Client: The target is the DUF3862 domain-containing protein from Aeromonas.
Target sequence: MKQIMIGALVALLLTGCSKLNRDNYDKLKMGMTYAQASEILGKAERCDDALGTTSCVWGGEGKNIKIRFIADKATFFSSEGIN
Starting antibody Fv, heavy then light variable domain: VH: QVQLQESGPGLVKPSETLSLTCTVSGGSISSSLYAWGWIRQPPGKGLEWIGSISSSGTTYYNPSLKSRVTISVDTSKNQFSLKMNSMTAADTAVYYCARTSFTTPSSFDDPVTPYSDYWGQGTLVTVSS VL: QSALTQPPSVSGAPGQRVAISCTGSSADSGGIHVVHWYQQLPRTAPKLLIYGNDKRASGVPDRFSGSQSGTSASLVITGLQPEDEADYFCQSVDYIRKTLVFGTGTKVTVL

In silico complex, binder last:
């Protein structure tokens, strides 16, 4: 019971990092909403809103995917450290 | 082909609330590429941005006016609206509605800068007792 | 919040070149990175003229051009024509205060 739960907890903690990969990055399309992008990448680490734009980051230093949404639609994508 | 037209009262008493509506034709207010804005111009003076709203209802306001401004959208009527409380003589102006477009960034850190690509004809609102 | 500073007026004869400056203050230290320009003919609504510093809106003649450098932007009209007599406004963004800011406006007179 404890070992199974510990293994499941470790797997859950690792699933966030495993979503930042080339296959998932290649699924991202111009015009996606945040909700659609989140179905692929999970919840963004942070998002900043300004004057009709939203800039969101998944991951952190050295390994990340960044999406900029303009009027609620994905317009710009970048990645770092994604294979 | 997109056209915007303001409607609402031309005369408002001091301390009362201004209520204006902008009707969009020749295009859908639900378009994901645009936001919808209000700008005003006192007679013989310059332009002041009031605020904007996305088709999903997210609002952005000029900080100097934010405490008395509400912008809303009604996608079923293809309209968006401005309410401004506590009107004074200083609020006498031509009020314009406008479609807000955005520059395209070349990198994640490039600034995205809103601009107004189509404007309504404007409606004069006079604040007088 | 600072407005963008423009000369109150400029004038030129038909065929001449006029330029309108648009300057941010150091208090704006977010800078003028991207500037848009609007033309307002007498008793009409403003019309988009230049966006993204130097891109002409649809239907705008190529005698209108824009540029940006440092804390300043410029609108240039070459081959000035009588129909160019109007008010011109620059517009940018104050990213610190998260607001749109317009210039003070310039009246162009054709002599």
Both the structures and the binding effects here are computed estimates, and no experiment has tested them.

Client: The first step is heavy p.Phe108Pro. Numbering simply runs along each chain. What does Phe108 do?

Consultant: Phe108 sits in the third heavy-chain loop. Its ring lies against target residues Ser55, Lys66, Ile67, Arg68 and Phe76, and its backbone hydrogen-bonds to Arg68. With proline, computed binding goes down, so the starting design remains the reference. The model finds no reliable placement for the variant, so new contacts can't be read. The likely reason is the loss of a large aromatic side chain from a broad contact patch.

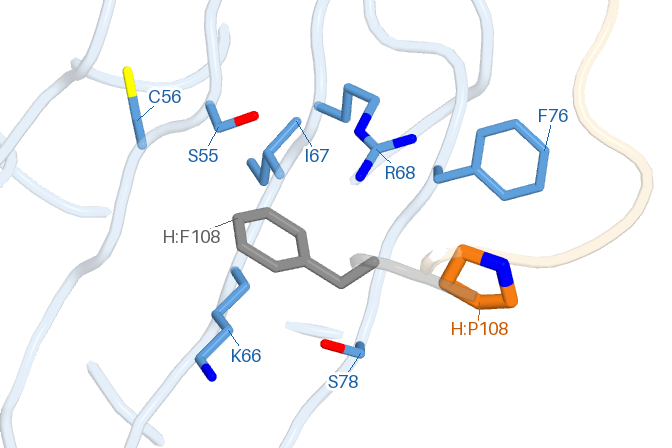
Heavy p.Phe108Pro, old side chain gray, new one orange and target residues blue, including Lys66, Arg68 and Phe76. Each close-up shows one of several predicted models, with close polar atoms joined by dashes; the discussion ignores those that don't recur across predictions.

Client: Next is a four-part step: heavy p.Leu33Gly + p.Ser106Val + p.Asp109Pro with light p.Val93Leu. What do the old residues touch?

Consultant: Three have only light contacts: heavy Leu33 with target Ala71, Ser106 with Phe76, and Asp109 with Arg68. Light Val93, in the third light-chain loop, rests against Leu51. The combination scores below the reference, which stays. Again the modeled pose is too uncertain to show what the new residues do. One candidate reason is the loss of a negative charge near Arg68, but the four mutations can't be separated.

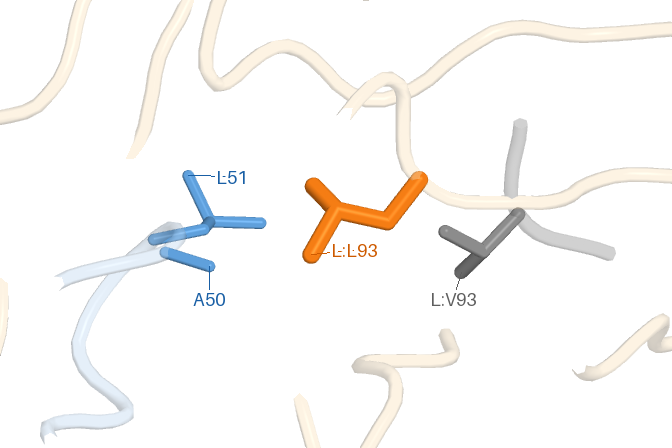
Light p.Val93Leu beside target residues Ala50 and Leu51.

Client: Then heavy p.Phe102Ile + p.Pro105Arg + p.Phe108Tyr with light p.Lys98Leu.

Consultant: Heavy Phe102 packs against target Gly52, Thr53 and Ile70, while Pro105 leans on Phe76. Phe108 covers the patch described earlier. Light Lys98 hydrogen-bonds through its side chain to the backbone of Asp49. This set is predicted to destabilize the complex, and the reference doesn't change. No dependable new contacts emerge. Leucine can't replace lysine's hydrogen bond, and Arg105 would bring positive charge towards Arg68. Either could contribute, but the step doesn't say which matters.

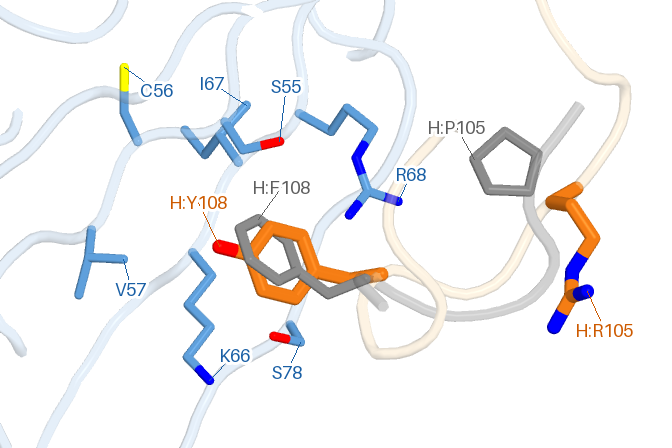
Heavy p.Phe108Tyr and p.Pro105Arg near target residues Ser55, Lys66, Ile67 and Arg68.

Client: Now a single mutation, heavy p.Leu33Val.

Consultant: Leu33 is in the first heavy-chain loop and only grazes target Ala71. Computed binding is essentially unchanged, so leucine stays in the reference. Val33 grazes Ala71 just as leucine does. Swapping one apolar side chain for a slightly smaller one probably alters too little to register.

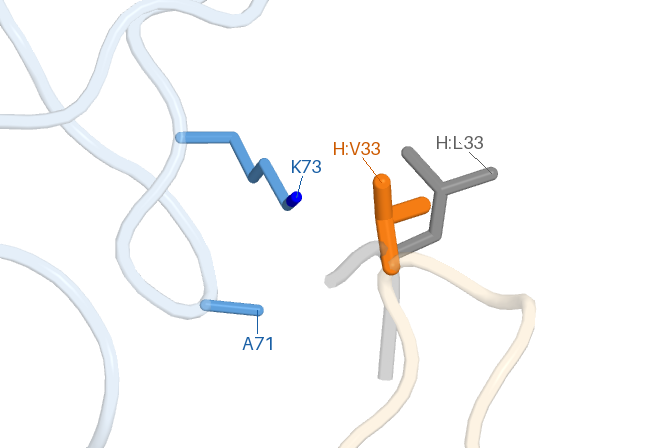
Heavy p.Leu33Val beside target residues Ala71 and Lys73.

Client: What about heavy p.Ser32Thr + p.Tyr60Pro + p.Asp110Ser + p.Val112Tyr?

Consultant: Ser32 rests against target Lys73. Tyr60, in the second heavy-chain loop, covers Leu51 and Gly52. Asp110 makes a backbone hydrogen bond to Arg68, and Val112 packs against Thr53, Arg68 and Ile70. Together the mutations score below the reference, which is kept. The variant's pose is unreliable, so its contacts offer no explanation. Losing the Tyr60 ring from the Leu51 surface may contribute, but nothing isolates it.

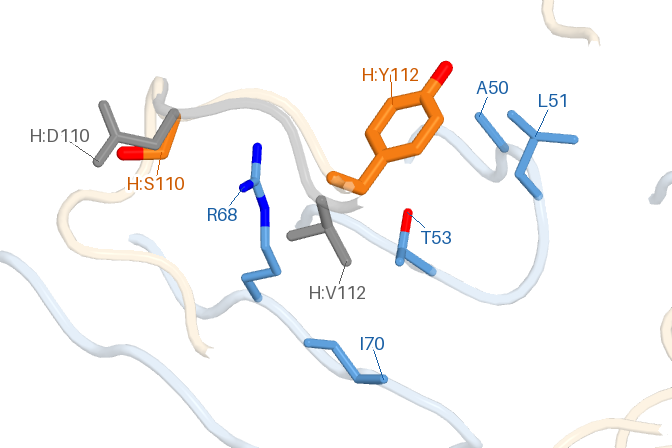
Heavy p.Val112Tyr and p.Asp110Ser near target residues Leu51, Thr53, Arg68 and Ile70.

Client: Position 33 returns, this time as heavy p.Leu33Pro.

Consultant: The old leucine still just grazes target Ala71. With proline, computed binding goes up, and p.Leu33Pro joins the reference. Pro33 now packs against Ile70, although light Lys98 loses its hydrogen bond to the Asp49 backbone. The likely gain is apolar contact with Ile70, which seems to outweigh that loss.

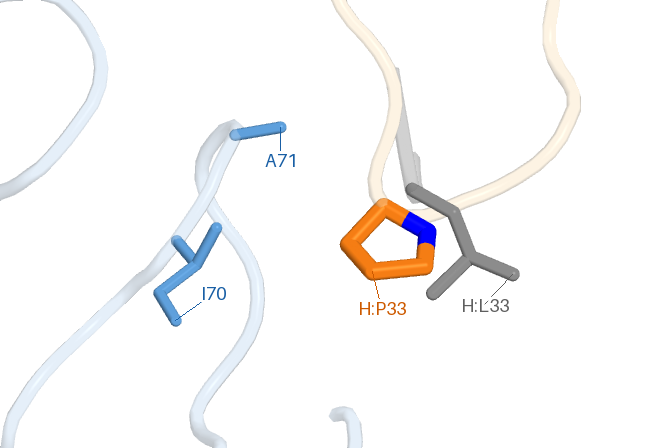
Heavy p.Leu33Pro beside target residues Ile70 and Ala71.

Client: The next pair is heavy p.Pro105Ile + p.Phe108Trp.

Consultant: In the current reference, Pro105 only skims target Arg68, Ile70 and Phe76. Phe108 still spans Ser55, Lys66, Ile67, Arg68 and Phe76, with its backbone bond to Arg68. The pair is predicted to stabilize the complex, and both mutations are carried forward. Ile105 packs more firmly on Arg68 and Phe76, while Trp108 keeps every contact of the old ring. The light Lys98 bond to Asp49 also returns. Larger apolar surface is the probable benefit, though how the two mutations share it is unknown.

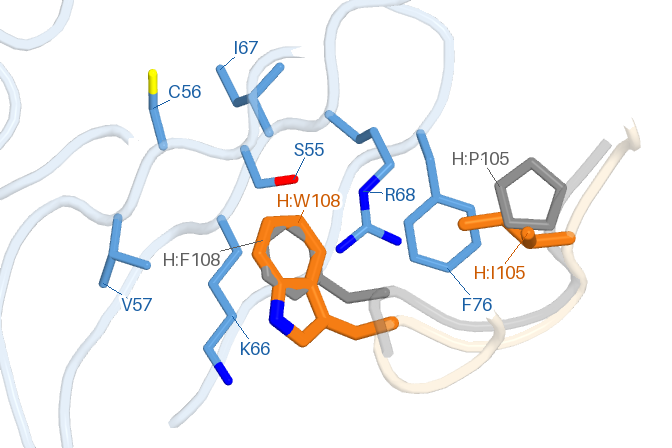
Heavy p.Phe108Trp and p.Pro105Ile near target residues Lys66, Ile67, Arg68 and Phe76.

Client: Next, heavy p.Thr58Ala + p.Tyr60Phe + p.Ser106Asn + p.Val112Leu.

Consultant: Thr58, in the second heavy-chain loop, hydrogen-bonds to target Asp72. Tyr60 covers Leu51 and Gly52, Ser106 brushes Phe76, and Val112 lies against Thr53, Arg68 and Ile70. Computed binding falls, so none of the four is kept. Ala58 has no steady target contact, whereas Phe60, Asn106 and Leu112 keep their predecessors' contacts. Trp108 even gains contact with Val57. The clearest loss is the hydrogen bond to Asp72, since alanine has no polar group to offer, but the step doesn't prove that it is the cause.

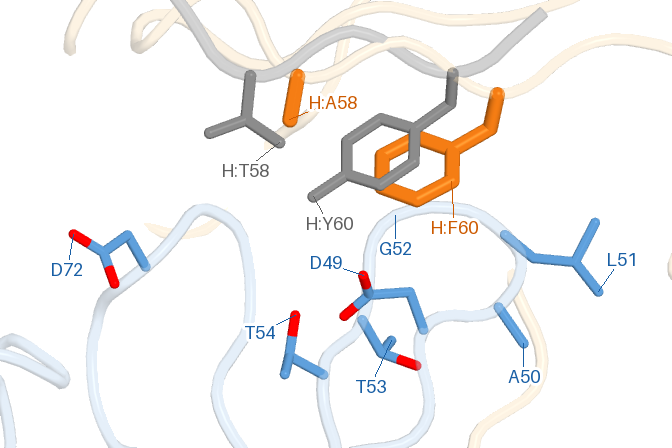
Heavy p.Tyr60Phe and p.Thr58Ala near target residues Leu51, Gly52 and Asp72.

Client: And heavy p.Thr58Asn + p.Tyr60Leu + p.Pro114Met with light p.Lys98Met?

Consultant: Thr58 and Tyr60 have the roles just described, and heavy Pro114 touches target Leu51 lightly. Light Lys98 forms a salt bridge with Asp48 as well as its side-chain bond to the Asp49 backbone. This combination scores far below the reference, which stands. No trustworthy pose shows what replaces those contacts. Methionine is uncharged and can't form the salt bridge, a plausible part of the drop, but four mutations are mixed here.

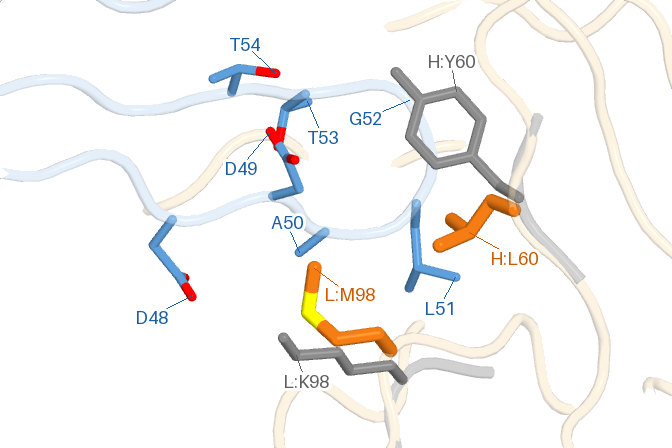
Light p.Lys98Met and heavy p.Tyr60Leu, laid onto the earlier design's pose, near target residues Asp48, Asp49, Leu51 and Gly52.

Client: The following step is heavy p.Ser106Trp + p.Trp108Asp.

Consultant: Ser106 grazes target Phe76, while Trp108 spans the patch from Ser55 to Phe76 and holds its backbone bond to Arg68. The pair sends computed binding sharply down, and the reference keeps both old residues. Trp106 still only grazes Phe76. Asp108 retains the backbone bond but none of the packing. Elsewhere, Pro33 loses Ile70, Thr58 loses its bond to Asp72 and Phe102 loses Thr53. Tyr60 gains Asp49 and Ala50, and the Ser56 backbone gains a bond to Asp72. A small charged side chain is probably a poor substitute for a broad aromatic one, although Trp106 may contribute.

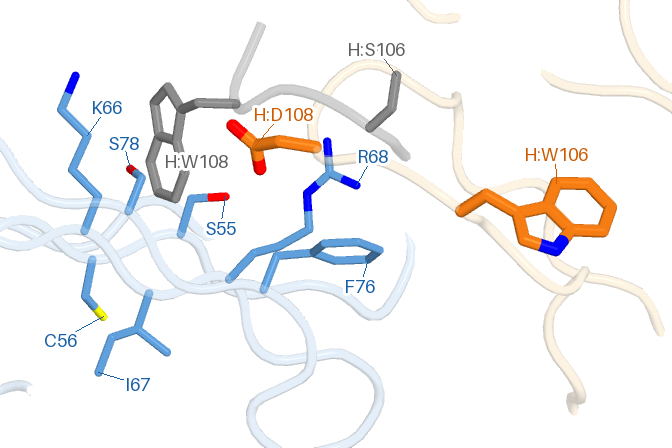
Heavy p.Trp108Asp and p.Ser106Trp near target residues Ser55, Lys66, Arg68 and Phe76.

Client: Then heavy p.Ser31Ala + p.Ser32Gly + p.Thr58Ser with light p.Thr99Asp.

Consultant: Heavy Ser31 has no steady contact, and Ser32 grazes target Lys73. Thr58 hydrogen-bonds to Asp72, and light Thr99 grazes Leu51. Together these mutations raise computed binding, so all four enter the reference. The backbones of Gly32 and the unchanged Ser30 now hydrogen-bond to Lys73, which Ala31 also grazes. Ser58 keeps the Asp72 bond, and light Asp99 still only brushes Leu51. The added polar contacts with Lys73 may explain the gain, but no single mutation can claim it.

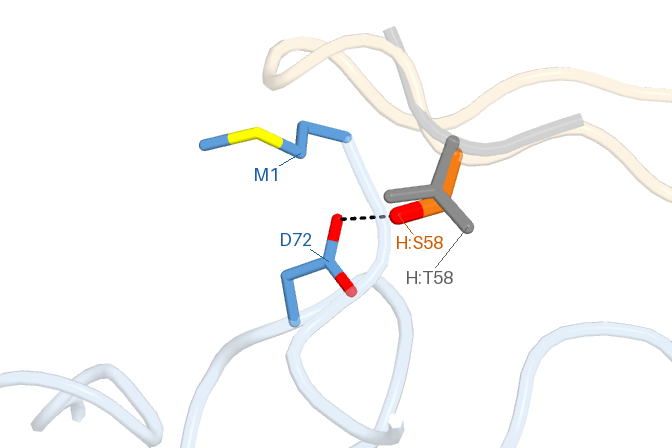
Heavy p.Thr58Ser near target residues Met1 and Asp72.

Client: What happens with heavy p.Ser56Gly + p.Ile105Val + p.Asp110Asn + p.Pro114Asn?

Consultant: Ser56 hydrogen-bonds to target Asp72, Ile105 packs on Arg68 and Phe76, Asp110 bonds through its backbone to Arg68, and Pro114 skims Leu51. The set is predicted to destabilize the complex severely, and the reference is unchanged. Val105 merely grazes Arg68. Gly56 reaches Asp72 through its backbone, Asn110 keeps its backbone bond, and the Asn114 side chain gains one to the Leu51 backbone. Trp108 also gains Val57. However, Ser30 and Gly32 lose Lys73, and Pro33 loses Thr75. The smaller valine may leave Phe76 less well covered, but that alone doesn't account for such a large drop.

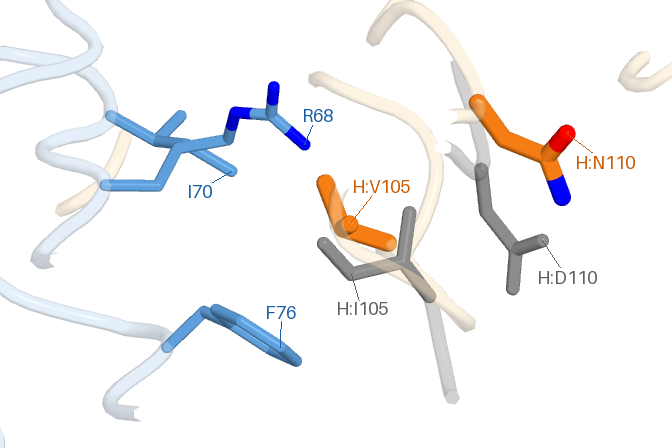
Heavy p.Ile105Val and p.Asp110Asn near target residues Arg68, Ile70 and Phe76.

Client: Next comes heavy p.Tyr34Phe + p.Ser106Asp.

Consultant: Tyr34 lightly touches target Ala71, and Ser106 does the same to Phe76. The pair scores level with the reference, so neither mutation is adopted. Phe34 and Asp106 keep the same slight contacts. Both positions appear marginal, so even a new charge at 106 makes little predicted difference.

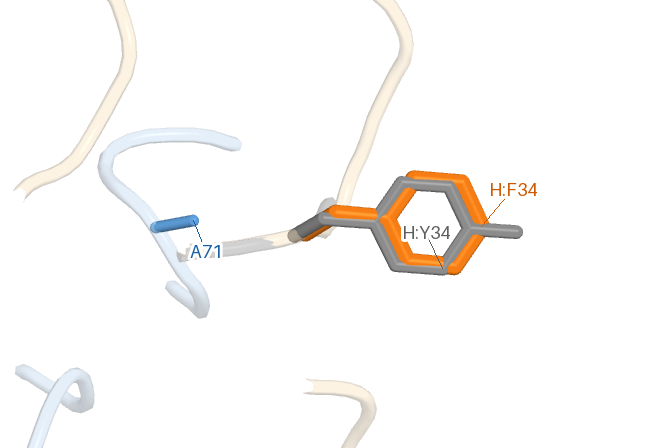
Heavy p.Tyr34Phe beside target residue Ala71.

Client: And heavy p.Gly32Val with light p.Leu100Val?

Consultant: The Gly32 backbone hydrogen-bonds to target Lys73, and light Leu100 packs against Leu51. Computed binding holds steady, and the reference keeps glycine and leucine. Val32 lies against Lys73 instead of bonding to it, Ser30 loses its own Lys73 bond, and light Val100 only grazes Leu51. Contact between Val32 and the lysine may offset the lost bonds.

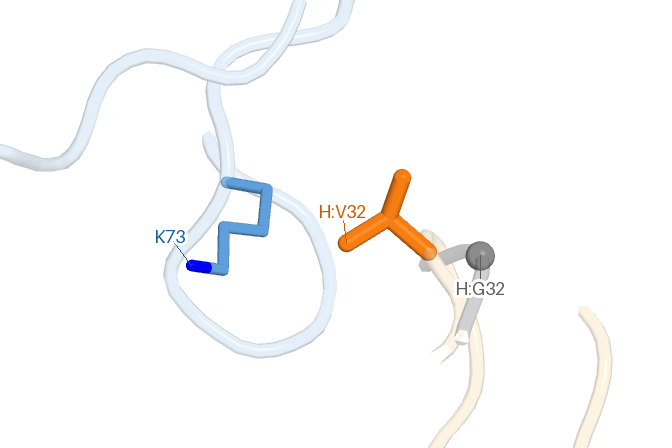
Heavy p.Gly32Val beside target residue Lys73.

Client: Light position 100 now changes alone: p.Leu100Met.

Consultant: Leu100 rests on target Leu51. The mutation brings no real change in computed binding, and leucine stays. Met100 touches Leu51 more lightly. Both side chains are apolar, and this contact probably carries little weight.

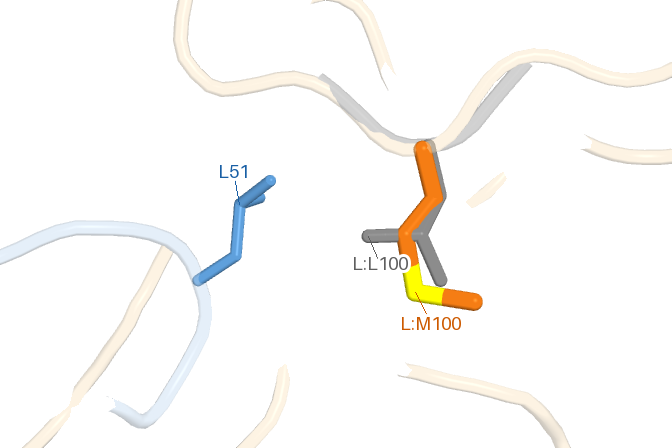
Light p.Leu100Met beside target residue Leu51.

Client: The next step is heavy p.Ser30Tyr + p.Asp110Phe.

Consultant: Both old residues act through their backbones, Ser30 on target Lys73 and Asp110 on Arg68. The double mutant scores far below the reference, which remains in place. Tyr30 keeps its backbone bond, but Phe110 loses the one to Arg68 and only grazes that residue. Removing a negative charge beside Arg68 is a plausible cause, though Tyr30 can't be cleared.

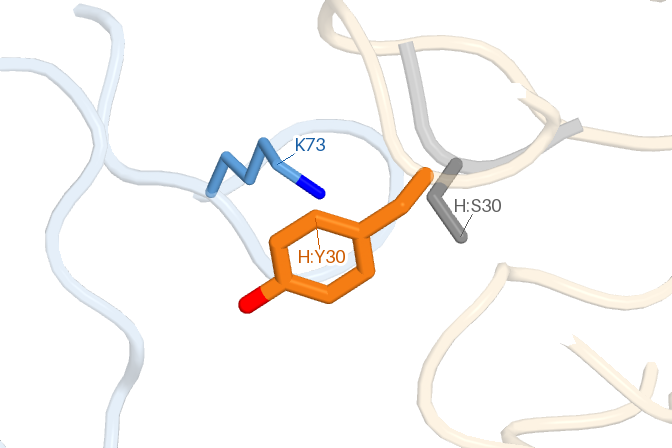
Heavy p.Ser30Tyr beside target residue Lys73.

Client: Now heavy p.Ala35Leu on its own.

Consultant: Ala35, at the end of the first heavy-chain loop, just grazes target Ala71. With leucine, computed binding goes up, and the mutation is carried forward. Leu35 packs properly against Ala71, while Asp110 loses its backbone bond to Arg68. The larger apolar side chain probably supplies the benefit, and the bond lost at 110 doesn't cancel it.

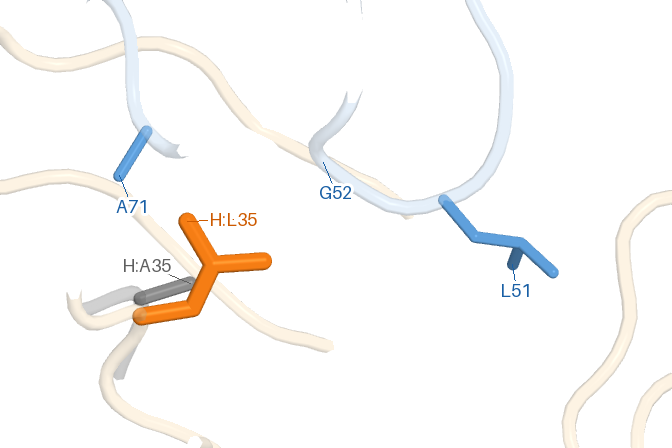
Heavy p.Ala35Leu near target residues Leu51, Gly52 and Ala71.

Client: Then heavy p.Ser106Arg.

Consultant: Ser106 still only brushes target Phe76. Arginine leaves computed binding about where it was, so serine is retained. Arg106 makes the same faint contact, which suggests that its size and charge find little to engage.

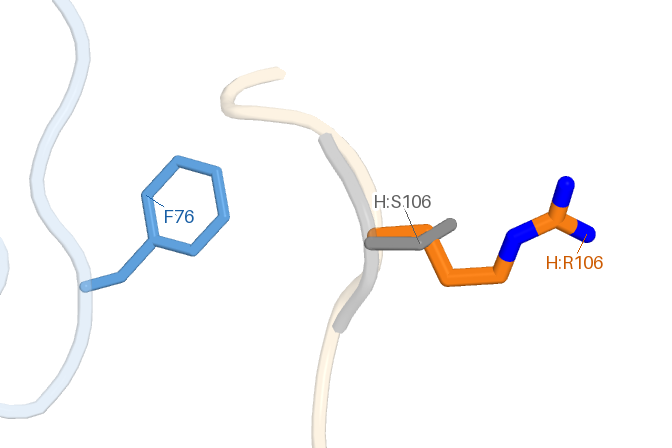
Heavy p.Ser106Arg beside target residue Phe76.

Client: Which design is the overall best?

Consultant: It is the reference set by heavy p.Ala35Leu. It also carries heavy p.Ser31Ala, p.Ser32Gly, p.Leu33Pro, p.Thr58Ser, p.Pro105Ile and p.Phe108Trp, plus light p.Thr99Asp. It scores far above the starting design, though confidence in its modeled interface is only moderate.
Best design, heavy then light variable domain: VH: QVQLQESGPGLVKPSETLSLTCTVSGGSISAGPYLWGWIRQPPGKGLEWIGSISSSGSTYYNPSLKSRVTISVDTSKNQFSLKMNSMTAADTAVYYCARTSFTTISSWDDPVTPYSDYWGQGTLVTVSS VL: QSALTQPPSVSGAPGQRVAISCTGSSADSGGIHVVHWYQQLPRTAPKLLIYGNDKRASGVPDRFSGSQSGTSASLVITGLQPEDEADYFCQSVDYIRKDLVFGTGTKVTVL

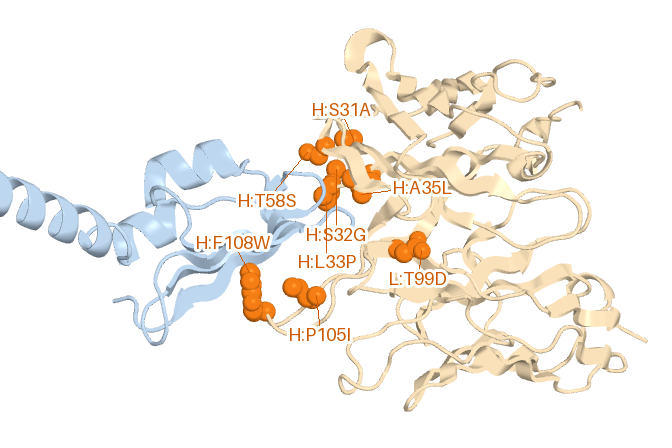
The whole complex, target pale blue and binder pale orange, with the side chains that differ from the start as orange spheres.

Client: What does this target want from a binder?

Consultant: The predictions favor a broad aromatic side chain at heavy 108, over target Ser55, Lys66, Ile67, Arg68 and Phe76. Proline alone lowers the score there, and aspartate falls far in a pair. Tryptophan appears in a winning pair, so its edge over phenylalanine isn't isolated. Isoleucine at heavy 105 suits neighboring Arg68 and Phe76.

Apolar side chains also suit the first heavy-chain loop: proline at 33, near Ile70, and leucine at 35, against Ala71. Both gains come from single mutations. Nearby, backbone bonds from 30 and 32 to Lys73 look useful but not essential, since valine at 32 holds level in a pair.

In the second heavy-chain loop, a small hydroxyl side chain at 58 fits Asp72, and serine at 56 makes a similar bond. Keep an aromatic residue at 60 over Leu51 and Gly52. Phe102 and Val112 complete the apolar contacts, but their replacements are tested only in groups.

Keep Asp110 near Arg68: every replacement there sits in a losing group, though its backbone bond is dispensable. Light Lys98 suits the acidic Asp48 and the Asp49 backbone, and both uncharged replacements occur in losing groups. Heavy 106 and light 100 tolerate change, so they offer little leverage. Above all, avoid trading the aromatic residue at 108 for something small or charged, and be wary of stripping polar or charged partners from Asp72, Asp48 and Arg68.